# Editing a nanobody against aminoacyl carrier protein 1

Target, bacterial aminoacyl carrier protein 1: MTPETRITAVVVRQLKERSITRAIGPGDDLREAGLSSMDMLNLVLAIEAEFDLTIPESGITPANFRCIAAISDLVGALLERT

Starting nanobody, numbered sequentially along the chain: EVQLQASGGGLVQPGGSLRLSCAASGITDDLWLMSWYRQAPGKQREVVATILNPASMFYQDSVEGRFTISRDMAKNTVYLQMNSLKPEDTAVYFCNAEDRRGGDGDYWGQGTQVTVSS

All structures and outcomes here were predicted computationally, and none was tested by experiment.

## Design 1: S56H and M57Y

The CDR2 edits S56H and M57Y ranked far lower than the starting nanobody, which remained the template for further editing. Binder Ser56 had hydrogen-bonded to the backbone of target Ile60, while Met57 only grazed target Ser37. The variant could not be placed reliably. Adjacent aromatic rings may have been hard to accommodate, but neither edit could be singled out.

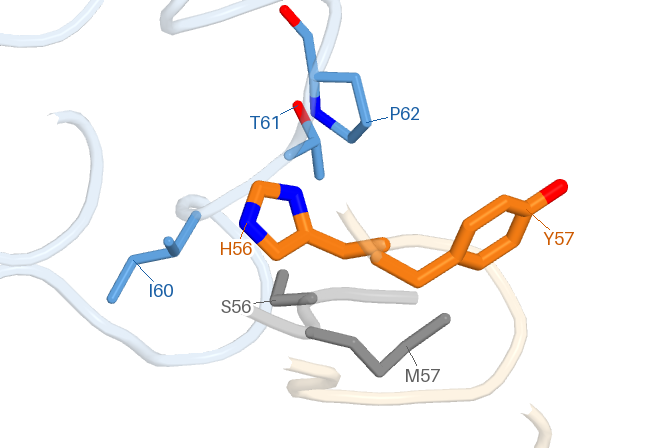
S56H and M57Y near target Ile60, Thr61 and Pro62, with old side chains gray, new ones orange and target residues blue. Each close-up shows one of several predicted models, with close polar atoms joined by dashes; the description keeps to bonds found in a majority of the models.

## Design 2: T50F

With T50F in CDR2, predicted binding was greatly reduced, and the edit was dropped. Binder Thr50 had rested against target Leu41, whereas the variant had no dependable pose. Phenylalanine is ordinarily a good partner for leucine, so the likely problem was a lack of room for the ring.

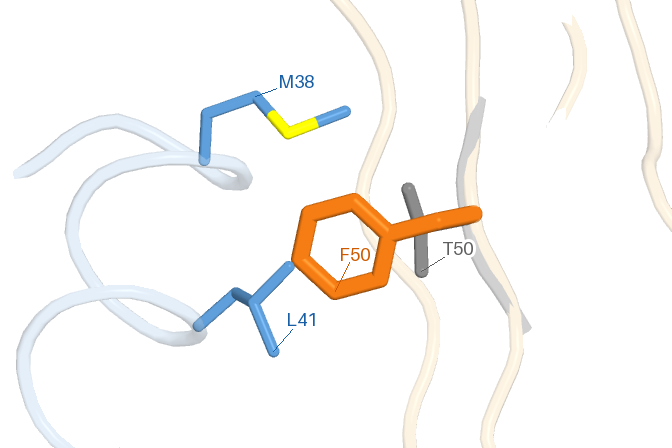
T50F beside target Met38 and Leu41, with the variant laid onto the earlier design's pose.

## Design 3: P54A

P54A, also in CDR2, ranked higher and became the template. Neither proline nor alanine made a persistent contact with the target, so the contacts did not explain the gain. Proline restricts the backbone, and removing it may have let the loop settle more comfortably.

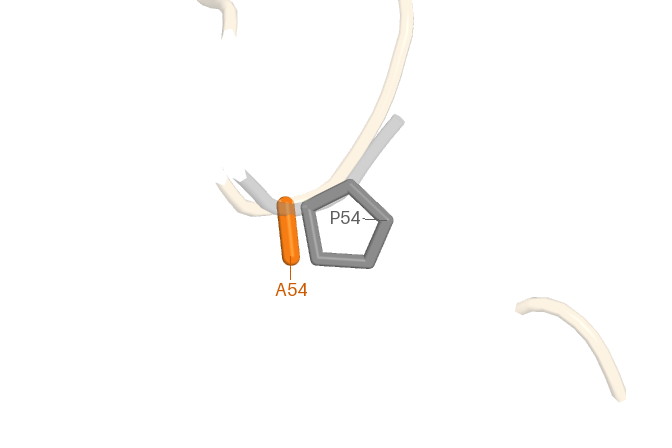
P54A, with no target residue close enough to be drawn.

## Design 4: N53G, A55T and E98R

Combining N53G and A55T in CDR2 with E98R in CDR3 greatly improved predicted binding, and all three were carried forward. Binder Asn53 had lain against target Glu57 and hydrogen-bonded to its backbone; Gly53 hardly reached it. In exchange, binder Thr55 hydrogen-bonded to Glu57 through both backbone and side chain, where alanine had merely brushed target Pro62. The backbone of binder Ala54 joined in.

This gathering of donors around an acidic residue plausibly helped, even though binder Trp32 lost contact with target Leu45 and binder Asp30 came near the like charge of Glu57. Binder Arg98 found no stable partner, but the credit could not be divided among the edits.

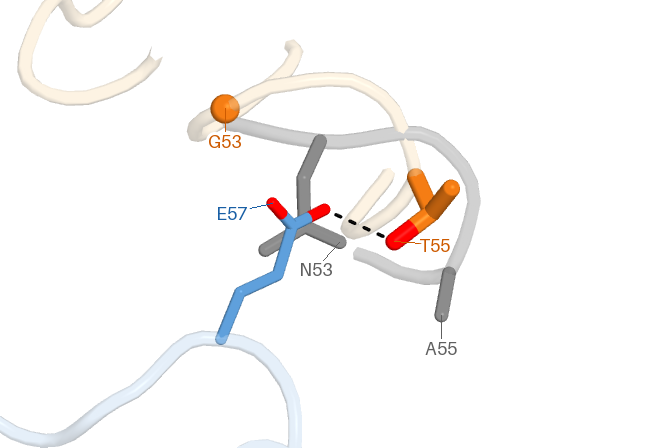
N53G and A55T beside target Glu57, with the old binder laid onto the new pose.

## Design 5: L33I, L52Y and R100I

A design carrying L33I in CDR1, L52Y in CDR2 and R100I in CDR3 ranked lower and was set aside. Binder Ile33 kept little of leucine's packing against target Leu45. Tyr52 preserved the contact with target Ile60, reached target Leu45 and Glu48, and hydrogen-bonded to the latter. Binder Ile100, however, only skimmed target Glu48 and Thr54, giving up arginine's salt bridge to Glu48 and its hydrogen bond to the target Ile55 backbone. The losses may have outweighed whatever tyrosine offered.

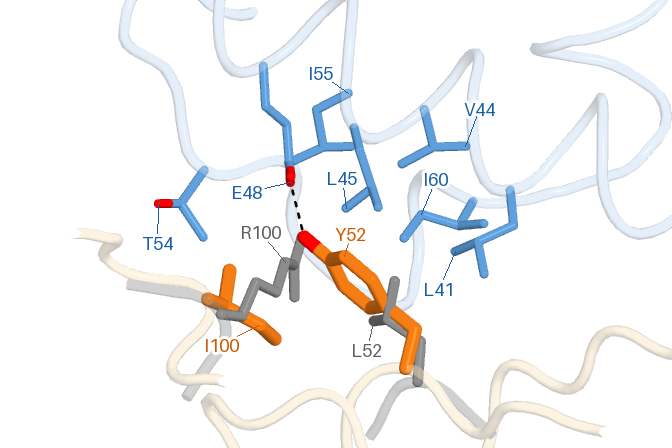
L52Y and R100I among target residues including Leu45, Glu48, Ile55 and Ile60.

## Design 6: T55N, S56T and R100T

T55N, S56T and R100T left predicted binding essentially unchanged, so the template stayed. Binder Asn55 kept only the backbone hydrogen bond to target Glu57. Thr56 retained serine's backbone bond to that glutamate, added a side-chain bond, and nestled against it and target Ile60. Binder Thr100 lost arginine's polar contacts, but neighbouring Arg101 took over the salt bridge to target Glu48 and leaned on target Thr54. I read this as compensation within both loops.

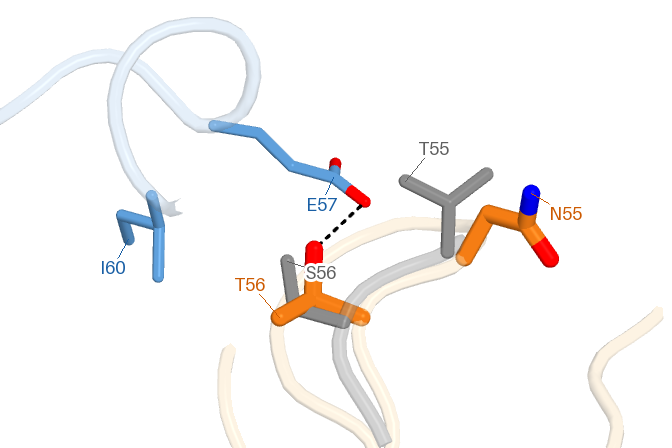
S56T and T55N with target Glu57 and Ile60.

## Design 7: S56R, F58Q and Y59Q

Predicted binding fell sharply with S56R, F58Q and Y59Q, and none was kept. Binder Phe58 had covered target Ser37, Met38, Met40 and Leu41, while the backbones of binder Ser56 and Tyr59 had hydrogen-bonded to target Glu57 and Ser37, respectively. No convincing pose emerged for the variant. Putting polar glutamine on that largely hydrophobic patch was a plausible cause, though it was not tested alone.

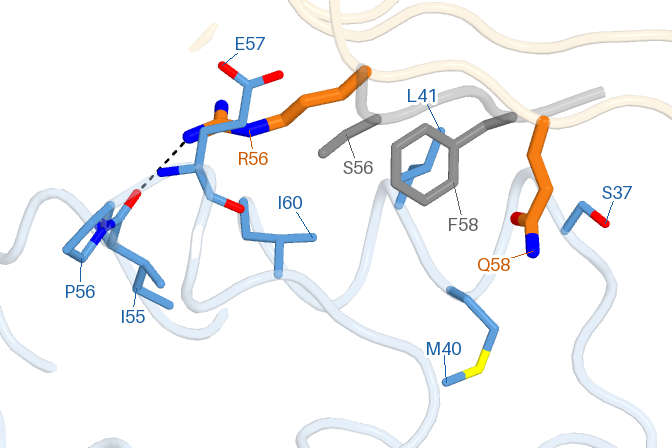
F58Q and S56R with target residues including Ser37, Met40, Leu41, Glu57 and Ile60.

## Design 8: L33F and Y59M

The pair L33F and Y59M ranked far lower and was discarded. Binder Leu33 had sat against target Leu45, and the variant's position on the target was uncertain. Methionine could in principle have preserved the backbone bond from binder Tyr59 to target Ser37, so I suspected crowding by Phe33, without excluding a structural role for the tyrosine ring.

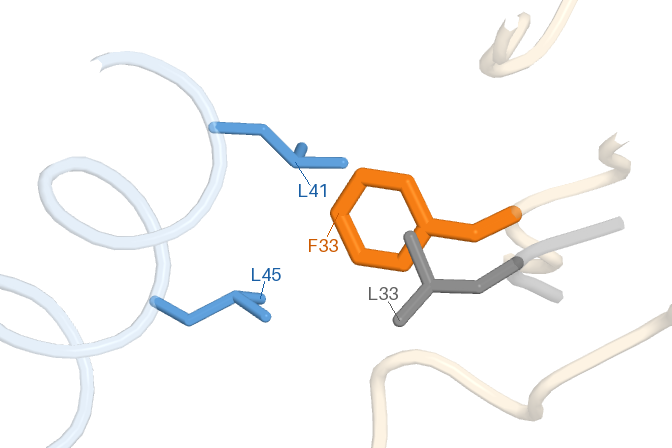
L33F beside target Leu41 and Leu45.

## Design 9: M57T

M57T in CDR2 ranked about level with the template and was not adopted. Methionine and threonine each made only glancing contact with target Ser37, consistent with a peripheral position that tolerated a shorter, more polar side chain in this background.

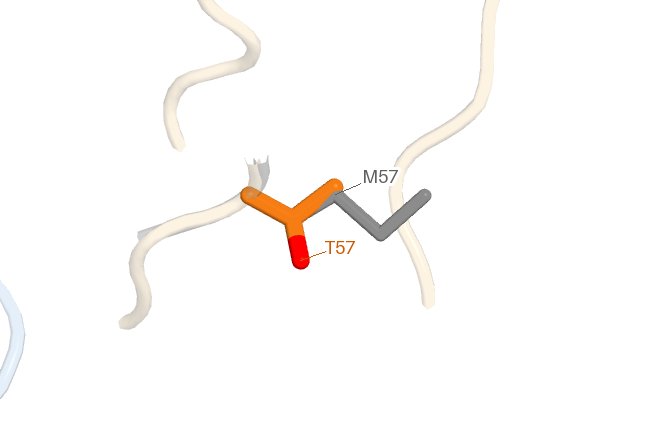
M57T, with no target residue near enough to appear.

## Design 10: A54L and S56Q

After A54L and S56Q, predicted binding was about the same, and the template was retained. Binder Leu54 kept the hydrogen bond to target Glu57, as suited a contact made through the backbone. Binder Gln56 traded serine's backbone bond to Glu57 for packing against target Ile60 and a hydrogen bond to its backbone, apparently an even exchange.

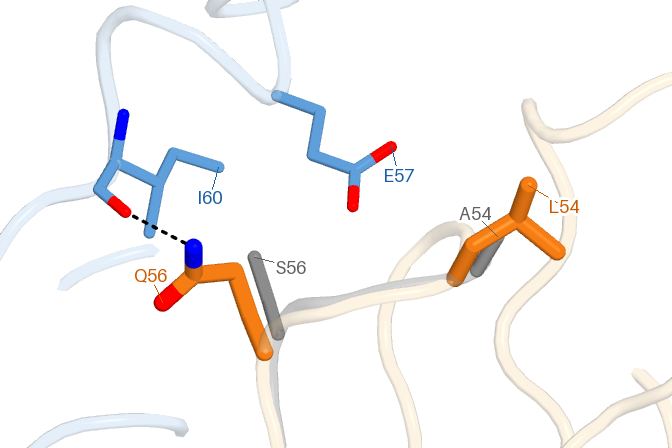
S56Q and A54L with target Glu57 and Ile60.

## Design 11: L52I

The CDR2 edit L52I improved predicted binding and gave the new template. Isoleucine lay against target Ile60, as leucine had, but binder Ser56 now also pressed against Ile60 and hydrogen-bonded to its backbone. Moving the side-chain branch closer to the main chain probably adjusted the loop's fit while preserving the hydrophobic contact.

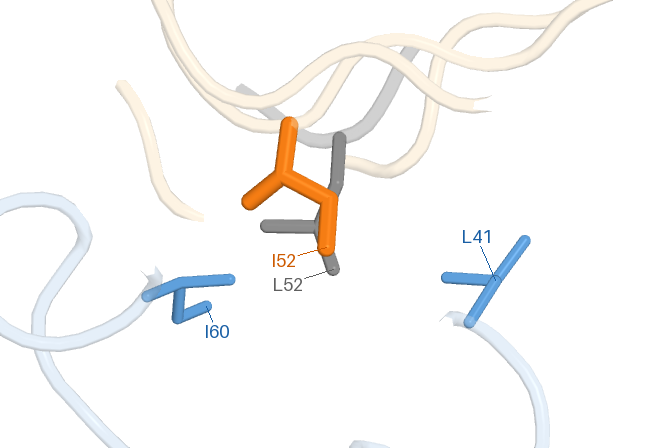
L52I with target Leu41 and Ile60.

## Design 12: S56A and D99R

Together, S56A in CDR2 and D99R in CDR3 ranked higher, and both entered the template. Binder Ala56 gave up serine's hydrogen bond but stayed against target Ile60. Binder position 99 had no lasting target contact before or after. Nearby Arg101, however, gained packing against target Glu48 and Asp52 and a hydrogen bond to the Glu48 backbone. A more positive CDR3 may have suited this acidic patch, although neither edit was isolated.

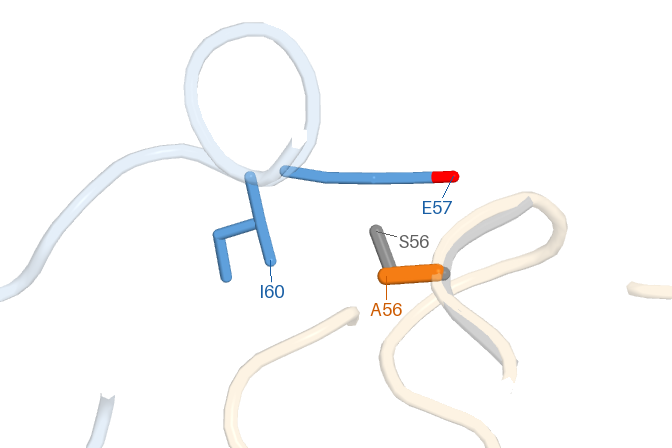
S56A beside target Glu57 and Ile60.

## Design 13: R101N

R101N in CDR3 reduced predicted binding, so arginine stayed. Binder Arg101 had stretched along target Glu48 and Asp52, hydrogen-bonding to the former's backbone and forming a salt bridge with the latter. Asparagine, shorter and neutral, sustained none of this. Binder Ile52 gained contact with target Leu41, and binder Asp30 no longer sat close to target Glu57, but these shifts apparently could not replace arginine's reach and charge.

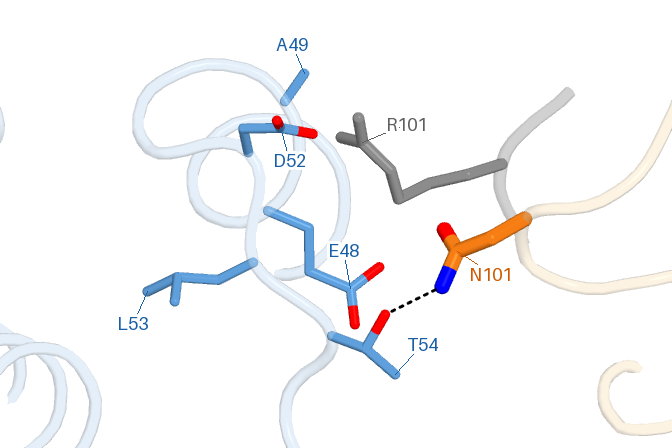
R101N with target Glu48, Ala49, Asp52, Leu53 and Thr54.

## Design 14: M57T

Applied to the newer template, M57T ranked lower and was rejected. Both side chains again only brushed target Ser37. Elsewhere, binder Arg101 lost its packing and hydrogen bond with target Glu48, while binder Ile52 and Arg100 gained contacts with target Leu41 and Thr54, respectively. The cost therefore seemed indirect, and the edit's neutrality in design 9 did not transfer to this background.

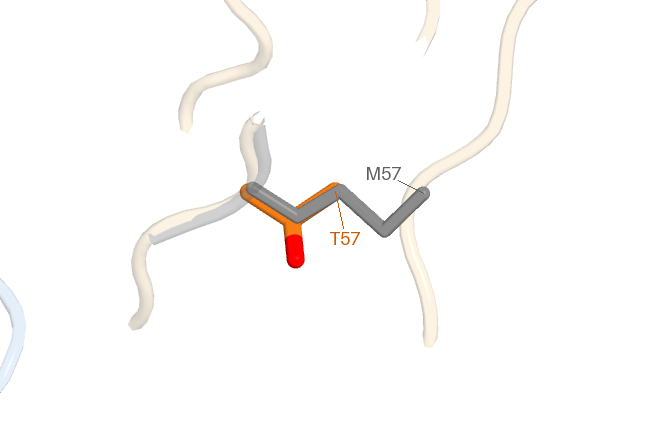
M57T, with no target residue within drawing distance.

## Design 15: M57S and R100N

M57S with R100N brought a large drop in predicted binding, leaving the template in place. Neither new residue held on to the target, and binder Arg100's links to target Glu48 and the Ile55 backbone vanished. Binder Arg101 formed a salt bridge to Glu48, as in design 6, but lost its bond to that residue's backbone. Binder Trp32 also replaced Leu33 against target Leu45. Losing Arg100 probably mattered, although design 14 suggested that position 57 could have contributed.

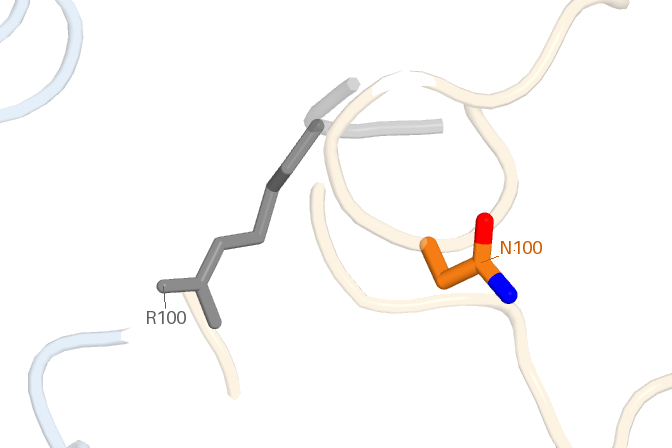
R100N, with the old binder laid onto the new pose and no target residue close enough to be drawn.

## Design 16: A56L

A56L in CDR2 ranked far lower and was not kept. Leucine contacted target Glu57 as well as Ile60, but binder Ile52 came away from Ile60, and binder Leu33 from target Leu45. Size alone was an incomplete explanation, since threonine and glutamine had been tolerated in earlier combinations. Leucine's branched bulk may have competed with neighbouring Ile52 for the same surface.

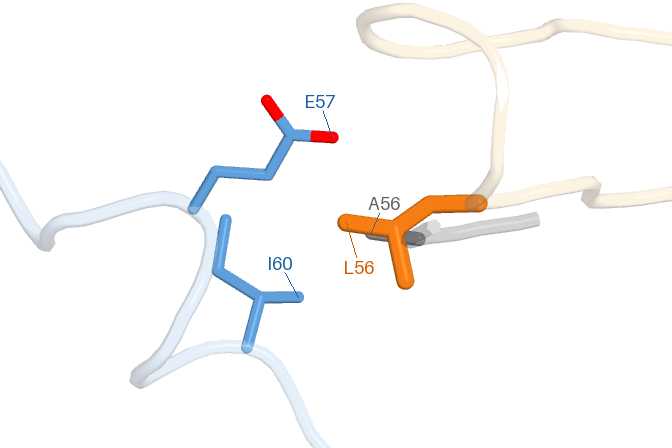
A56L beside target Glu57 and Ile60.

## What this target wants from a binder

Design 12 was the best overall and ranked far higher than the start, carrying L52I, N53G, P54A, A55T, S56A, E98R and D99R.

Its sequence: EVQLQASGGGLVQPGGSLRLSCAASGITDDLWLMSWYRQAPGKQREVVATIIGATAMFYQDSVEGRFTISRDMAKNTVYLQMNSLKPEDTAVYFCNARRRRGGDGDYWGQGTQVTVSS

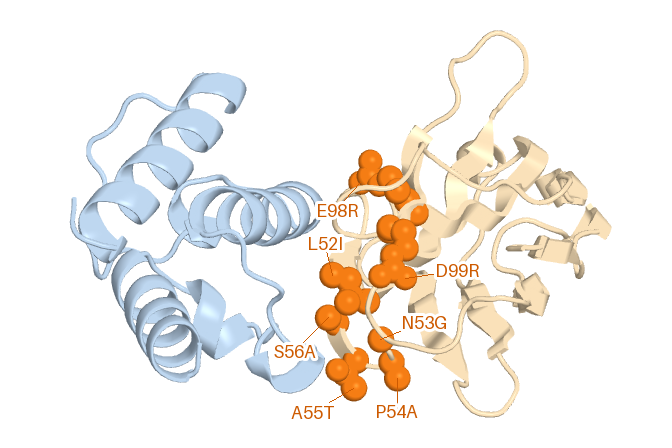
The whole final complex, with the target pale blue, the binder pale orange and side chains that differ from the start as orange spheres.

The predictions favored closely fitted side chains on the target's hydrophobic surface. In the confidently modelled final complex, aromatic binder Phe58 covered target Ser37, Met38, Met40 and Leu41, with compact binder Val47 and Thr50 against Met38 and Leu41, respectively. Binder Leu33 met target Leu45, while binder Ile52 and the small Ala56 shared target Ile60.

Around this surface, the favored chemistry was hydrogen-bond donors and positive charge facing the target's acids. The backbones of binder Ala54 and Thr55, with the threonine hydroxyl, held target Glu57. Binder Arg100 engaged target Glu48 and the Ile55 backbone, and binder Arg101 engaged target Asp52 and the Glu48 backbone. Binder Glu64 paired with target Arg31, and the binder Tyr59 backbone bonded to target Ser37.

The predictions argued most directly against phenylalanine at binder position 50, leucine at 56, asparagine at 101 and, in the best design, threonine at 57. Combined edits also suggested caution in replacing binder Leu33, Phe58, Tyr59 or Arg100. Extra contact at one position was a poor guide when packing was lost elsewhere.